The target was a bacterial NAD-dependent epimerase/dehydratase family protein, possibly a single domain of it. The site lay around its N-terminus, where helix ends, strands and connecting loops formed a hydrophobic patch bordered by charged side chains and exposed backbone.

Target sequence: MRVFLTGSTGFIGGSLATELLRSGHEVVGLTRSPAAVKPLAELGVEPVVGSLDDPVLLAREAARADAVINAADSDHHGAVVALSEALAGSGKPLLHTSVQHRGG

The binder was an antibody Fv, with this starting sequence: VH: QVQLQQPGAELVKPGASVKLSCKASGYTFTKHVMNWVKQRPGQGLEWIGNVIPRFDEINYNEKFKNKATLTVDTSSSTAYMQLSSLTSDDSAFYYCVRMKNGNLDYWGQGTLVTVSA VL: EIVMTQAAPSVPVTPGESVSISCRSSKSLKDFFGFIQLNWFLQRPGQSPQLLIYRLSNRYSGVPDRFSGSGSETAFTLRTSRVEAEDVGVYYCMQNVQSPYTFGSGTKLELK

All structures here were predicted, and every binding outcome came from scoring their interfaces rather than from measurement. Numbering is sequential along each chain, and binder residues are marked heavy or light.

At the start, light F32, F33 and F35 in CDR-L1 covered the hydrophobic patch, and light R55 in CDR-L2 paired with target D66. Heavy I52, F55 and E57 in CDR-H2 gathered around target R22, while heavy N101 and G102 in CDR-H3 hydrogen-bonded to the target backbone.

Step 1 made heavy G102E, and the modelled interaction became much weaker. The glycine had formed a main-chain hydrogen bond with target G24, whereas the glutamate variant could not be placed reliably. A negative charge near target E26 may have been unfavorable, though no contacts were available to confirm this. The starting design remained the running best.

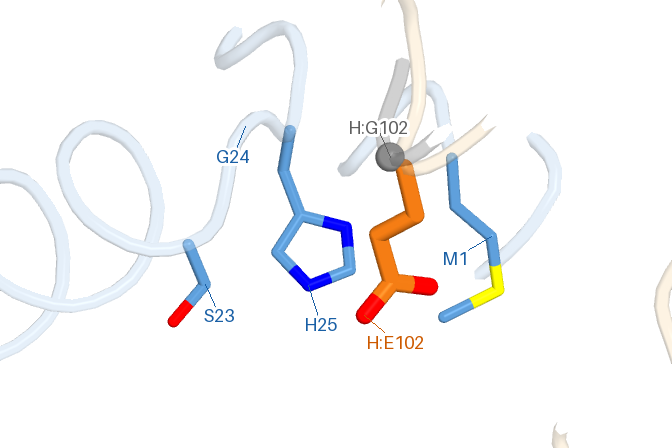
Heavy G102E near target M1, S23, G24 and H25, with the old side chain in gray, the new one in orange and target residues in blue. These views use one predicted model apiece and draw its polar contacts as dashes; some don't hold up in repeat predictions, and the text doesn't count them.

In step 2, heavy M99I with heavy G102Q was predicted to be deleterious. The methionine in CDR-H3 had only grazed target S23 and G24, beside the glycine's backbone bond. The variant had no dependable binding geometry, so the loss could not be traced to either mutation. Both were dropped.

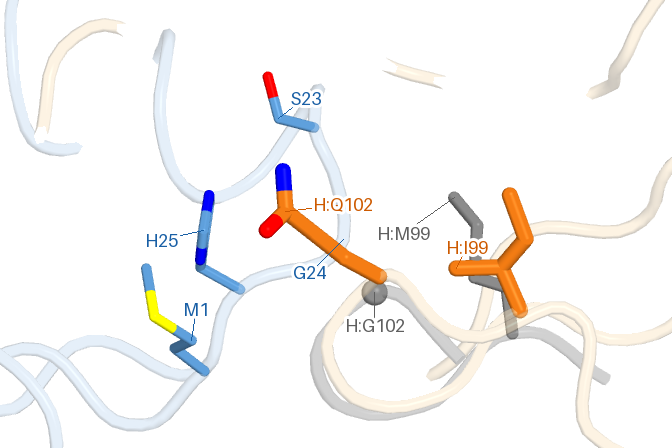
Heavy M99I and G102Q beside target M1, S23, G24 and H25.

Step 3 introduced light F35Y, which strengthened the modelled interaction. The phenylalanine had rested against target M1 and P93. Tyrosine kept those contacts, added packing against target D66 and hydrogen-bonded to that residue's backbone. The hydroxyl probably suited the rim of the patch, where a ring could lie on nonpolar surface and still reach a polar partner. This variant became the running best.

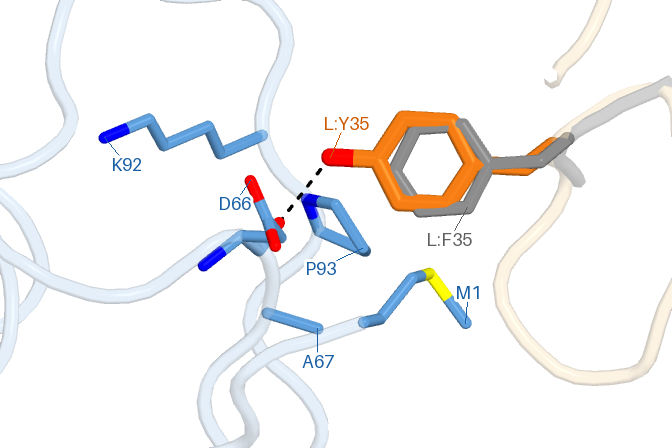
Light F35Y among target M1, D66, A67, K92 and P93.

Step 4 combined heavy M99P with light F33D and was predicted to be strongly deleterious. Light F33 had sat amid target M1, V3, L20, A67, I69, P93 and L95, while heavy M99 was peripheral. No trustworthy complex emerged. Burying a carboxylate among nonpolar side chains is usually costly, but proline could also have distorted CDR-H3. Neither mutation was kept.

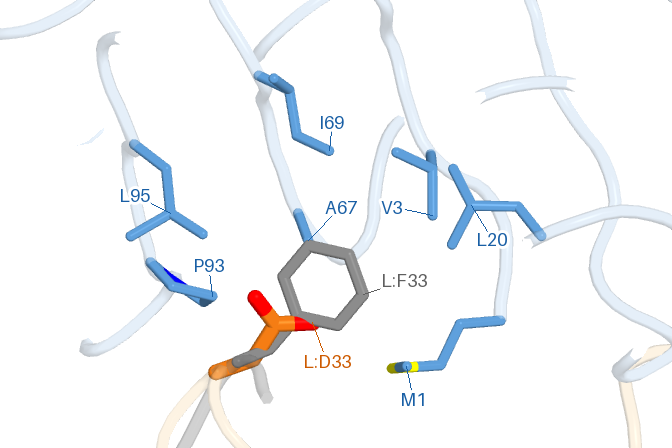
Light F33D overlaid on the earlier design's pose, with target M1, V3, L20, A67, I69, P93 and L95.

With heavy N101R in step 5, the modelled interaction got stronger. The asparagine had bonded through its backbone to target M1 and G24 and lain against E26. Arginine preserved all this, added packing on target M1 and formed a salt bridge with E26. It also approached the like-charged target R2, a cost that the new contacts apparently outweighed. The mutation was carried forward with light F35Y.

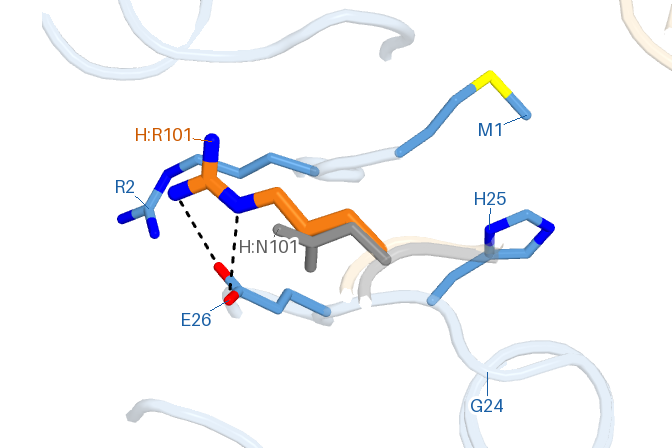
Heavy N101R with target M1, R2, G24, H25 and E26.

Step 6 paired heavy G102W with light F33Y, and the modelled interaction weakened sharply. The original residues had supplied a backbone bond to target G24 and the central hydrophobic contacts, respectively, but their replacements could not be located with confidence. A hydroxyl may have been unwelcome in the patch, or the indole may have fitted poorly. The pair was discarded without separating these possibilities.

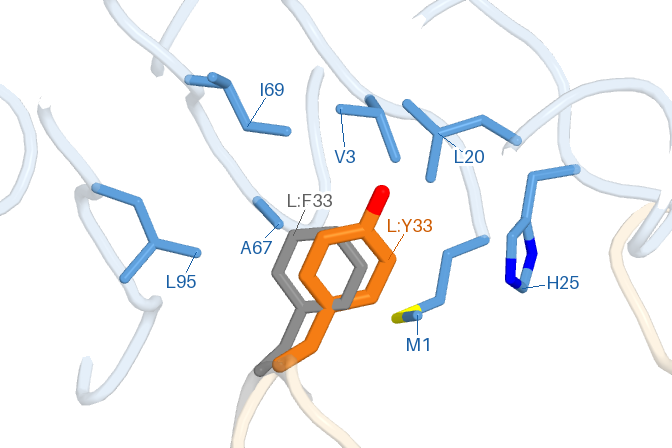
Light F33Y superimposed on the earlier design's pose, among target M1, V3, L20, H25, A67, I69 and L95.

Light D31T, in step 7, was predicted to be deleterious. This CDR-L1 aspartate had only brushed target M1, and threonine made no persistent contact. Nearby, however, light Y35 lost its packing against target D66. That suggested the aspartate helped to position the loop despite contributing little directly, and it stayed in the running best.

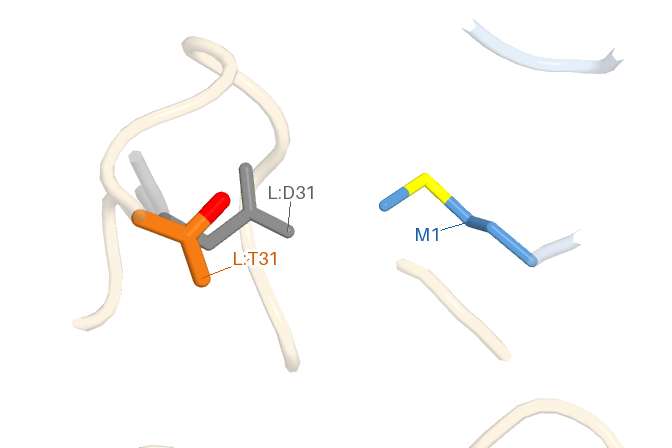
Light D31T next to target M1.

Step 8 brought in heavy R101F and light F32K, giving a weaker modelled interaction. Heavy F101 retained the backbone bonds and the packing on target M1 and E26, but could not form the salt bridge. Light K32 traded packing on target L95 for a salt bridge with target E19, and light F33 lost contact with target V3. The new ion pair seemingly did not repay these combined losses, and neither mutation was retained.

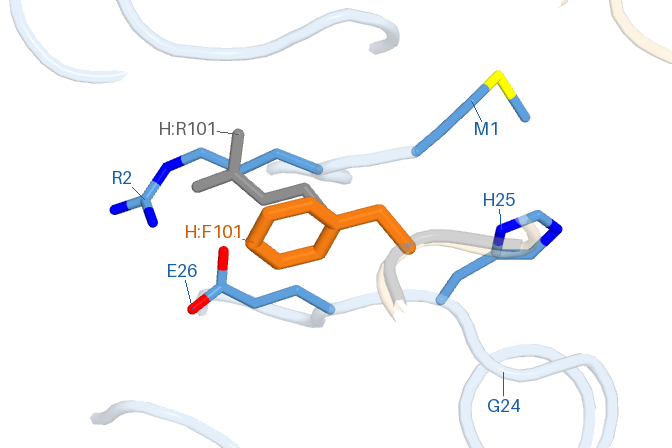
Heavy R101F with target M1, R2, G24, H25 and E26.

In step 9, light F33L and light R55F together weakened the modelled interaction. Leucine stayed on the patch but no longer reached target V3 or L20. Light F55 still lay against target M1, without the salt bridge to D66. Light F32 gained contacts with target L20 and I69, as did heavy M99 with target G24, but these did not compensate. Either the shorter reach or the missing charge could have been responsible, and the running best was unchanged.

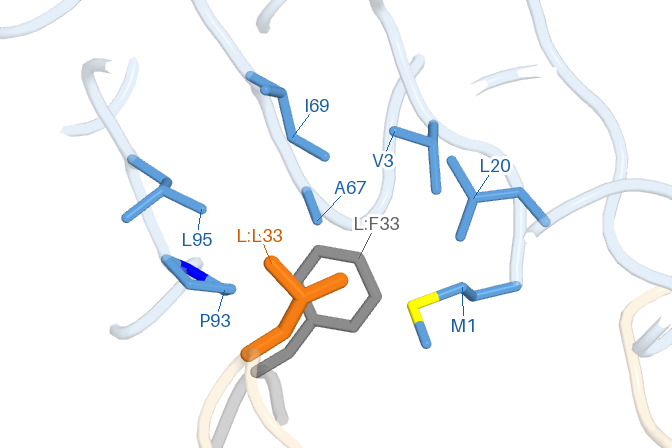
Light F33L among target M1, V3, L20, A67, I69, P93 and L95.

Step 10 joined heavy V33L to heavy F55M and was predicted to be beneficial. In CDR-H1, the valine had scarcely reached target L21, R22 and G24, while the longer leucine settled against G24. Heavy F55 had contacted target T18, L21, R22 and L43, yet methionine held no stable contact in this model. The contacts therefore explained the gain poorly, and neither mutation could be credited alone. Both entered the running best.

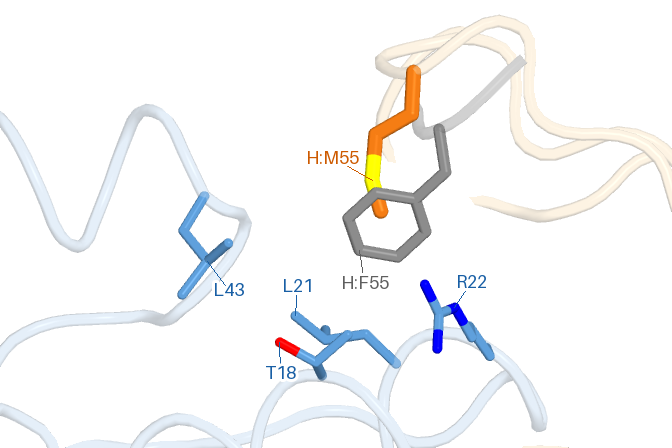
Heavy F55M beside target T18, L21, R22 and L43.

Step 11 made the reversion heavy R101N, and the modelled interaction got weaker. Asparagine kept the backbone bonds to target M1 and G24 and the packing on M1 and E26. The salt bridge to target E26 disappeared, along with the close approach of like charges at R2. This supported the inference that a positive charge was a net advantage here, and arginine was retained.

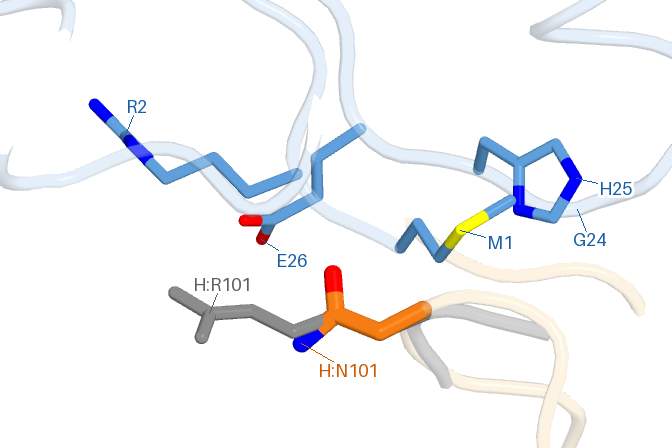
Heavy R101N with target M1, R2, G24, H25 and E26.

Light Y35W, in step 12, was predicted to be highly deleterious. Tryptophan kept only the contact with target P93, giving up the tyrosine's packing on M1 and D66 and its hydrogen bond. Light R55 also lost its salt bridge to target D66. The larger ring probably could not occupy the same position and disturbed its neighbor as well. Tyrosine stayed.

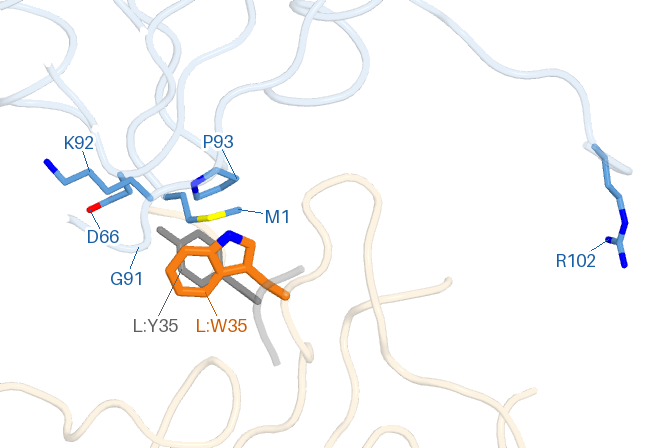
Light Y35W near target M1, D66, G91, K92 and P93.

Step 13 applied two reversions, heavy R101N and light Y35F, and weakened the modelled interaction. Heavy N101 lost the salt bridge to target E26 and the packing on M1. Light F35 still touched target M1 and P93 but no longer engaged D66, and the light R55 salt bridge vanished again. Taken with step 12, this suggested that the tyrosine helped to organize the contacts around target D66. Neither reversion was adopted.

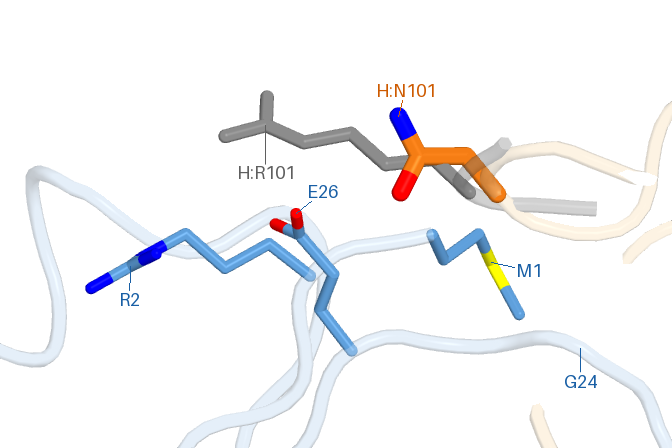
Heavy R101N beside target M1, R2, G24 and E26.

In step 14, light Y101L was predicted to be neutral. Neither tyrosine nor leucine at this CDR-L3 position made lasting contact with the target, consistent with a position outside the working interface. The running best kept its tyrosine.

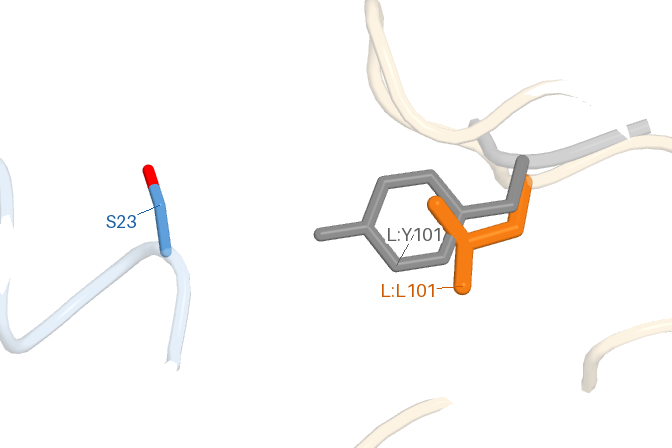
Light Y101L with target S23.

Step 15 tested light R55K, which left the modelled interaction weaker. Like arginine, lysine lay against target M1 and formed a salt bridge with D66, and heavy R54 even gained a hydrogen bond to the backbone of target A41. The contacts did not account for the decline. Arginine's flat guanidinium group may have paired with the carboxylate more favorably, and it was kept.

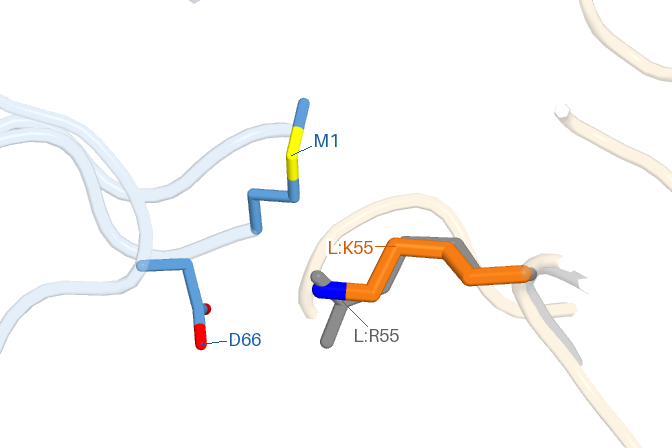
Light R55K beside target M1 and D66.

In step 16, heavy K100Y with heavy G102Y made the modelled interaction stronger. The lysine had only skimmed target G24 and E26, and its replacement made no regular contact. Heavy Y102 preserved the backbone bond to target G24 and added packing on S23 and H25. Elsewhere, heavy R101 lost its backbone bond to target G24, heavy E57 its packing on target R22, and light F33 its contact with target V3.

The new ring contacts plausibly outweighed those losses, although heavy Y100 could have contributed by reshaping CDR-H3. Glycine was evidently not essential at heavy position 102, so the earlier results there more likely reflected the particular side chains or their surrounding sequence. Both mutations were carried forward.

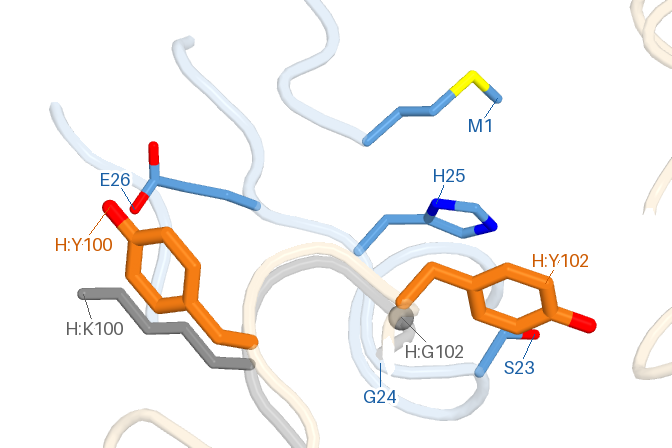
Heavy K100Y and G102Y with target M1, S23, G24, H25 and E26.

Step 17 combined heavy I52E with light R55Y and was predicted to be severely deleterious. The isoleucine had leaned on target R22, and the arginine had contacted target M1 and paired with D66. No reliable pose was obtained for the variant. Tyrosine could not supply that salt bridge, and glutamate put a second acid near heavy E57 in place of a nonpolar contact. Either could have mattered, and both were dropped.

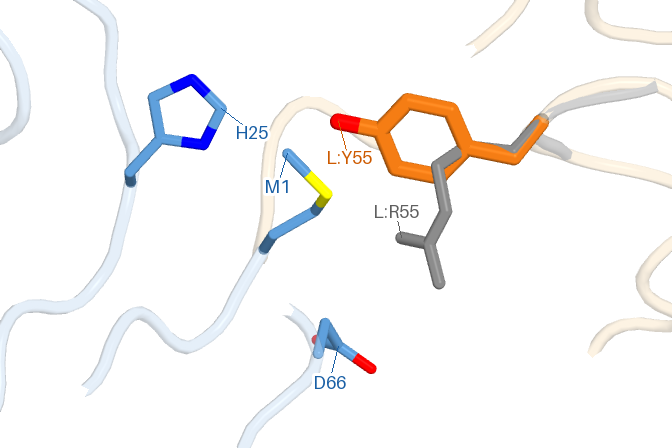
Light R55Y laid onto the earlier design's pose, with target M1, H25 and D66.

The best design overall came from step 16, with a confidently predicted interface and a modelled interaction far stronger than at the start. It carried heavy V33L, F55M, K100Y, N101R and G102Y, together with light F35Y.

Final sequence: VH: QVQLQQPGAELVKPGASVKLSCKASGYTFTKHLMNWVKQRPGQGLEWIGNVIPRMDEINYNEKFKNKATLTVDTSSSTAYMQLSSLTSDDSAFYYCVRMYRYNLDYWGQGTLVTVSA VL: EIVMTQAAPSVPVTPGESVSISCRSSKSLKDFFGYIQLNWFLQRPGQSPQLLIYRLSNRYSGVPDRFSGSGSETAFTLRTSRVEAEDVGVYYCMQNVQSPYTFGSGTKLELK

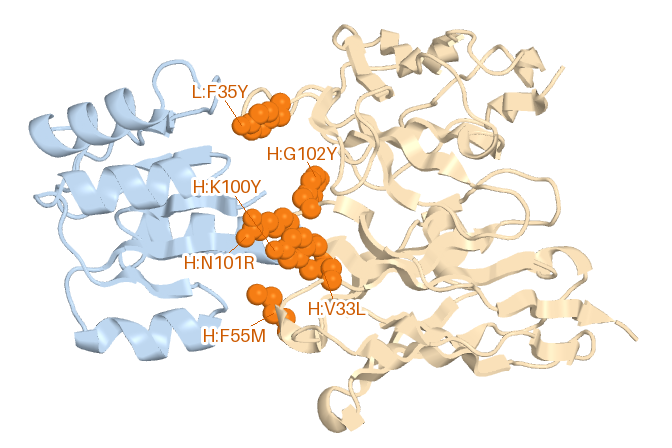
The whole final complex, with the target in pale blue, the binder in pale orange and side chains that differ from the start as orange spheres.

Against this target, the predictions favored nonpolar rings on the hydrophobic patch and matched polar groups around it. Light F33 covered target M1, L20, A67, I69, P93 and L95, with light F32 alongside on L95. At the rim, the clearest preferences were tyrosine at light 35 for the backbone of target D66, arginine at light 55 for its carboxylate, and arginine at heavy 101 for target E26. Aspartate at light 31 appeared to give indirect support, while heavy I52 and E57 offered target R22 nonpolar packing and an opposite charge. Leucine at heavy 33 and tyrosine at heavy 102 suited the stretch from target S23 to H25, although each was favored only as part of a pair.

The predictions argued against removing the salt bridges to target D66 or E26, exchanging light R55 even for lysine, replacing light Y35 with phenylalanine or tryptophan, and placing glutamate at heavy 102. Charged, more polar or smaller replacements for light F33 were also disfavored, though each was tested only alongside another mutation.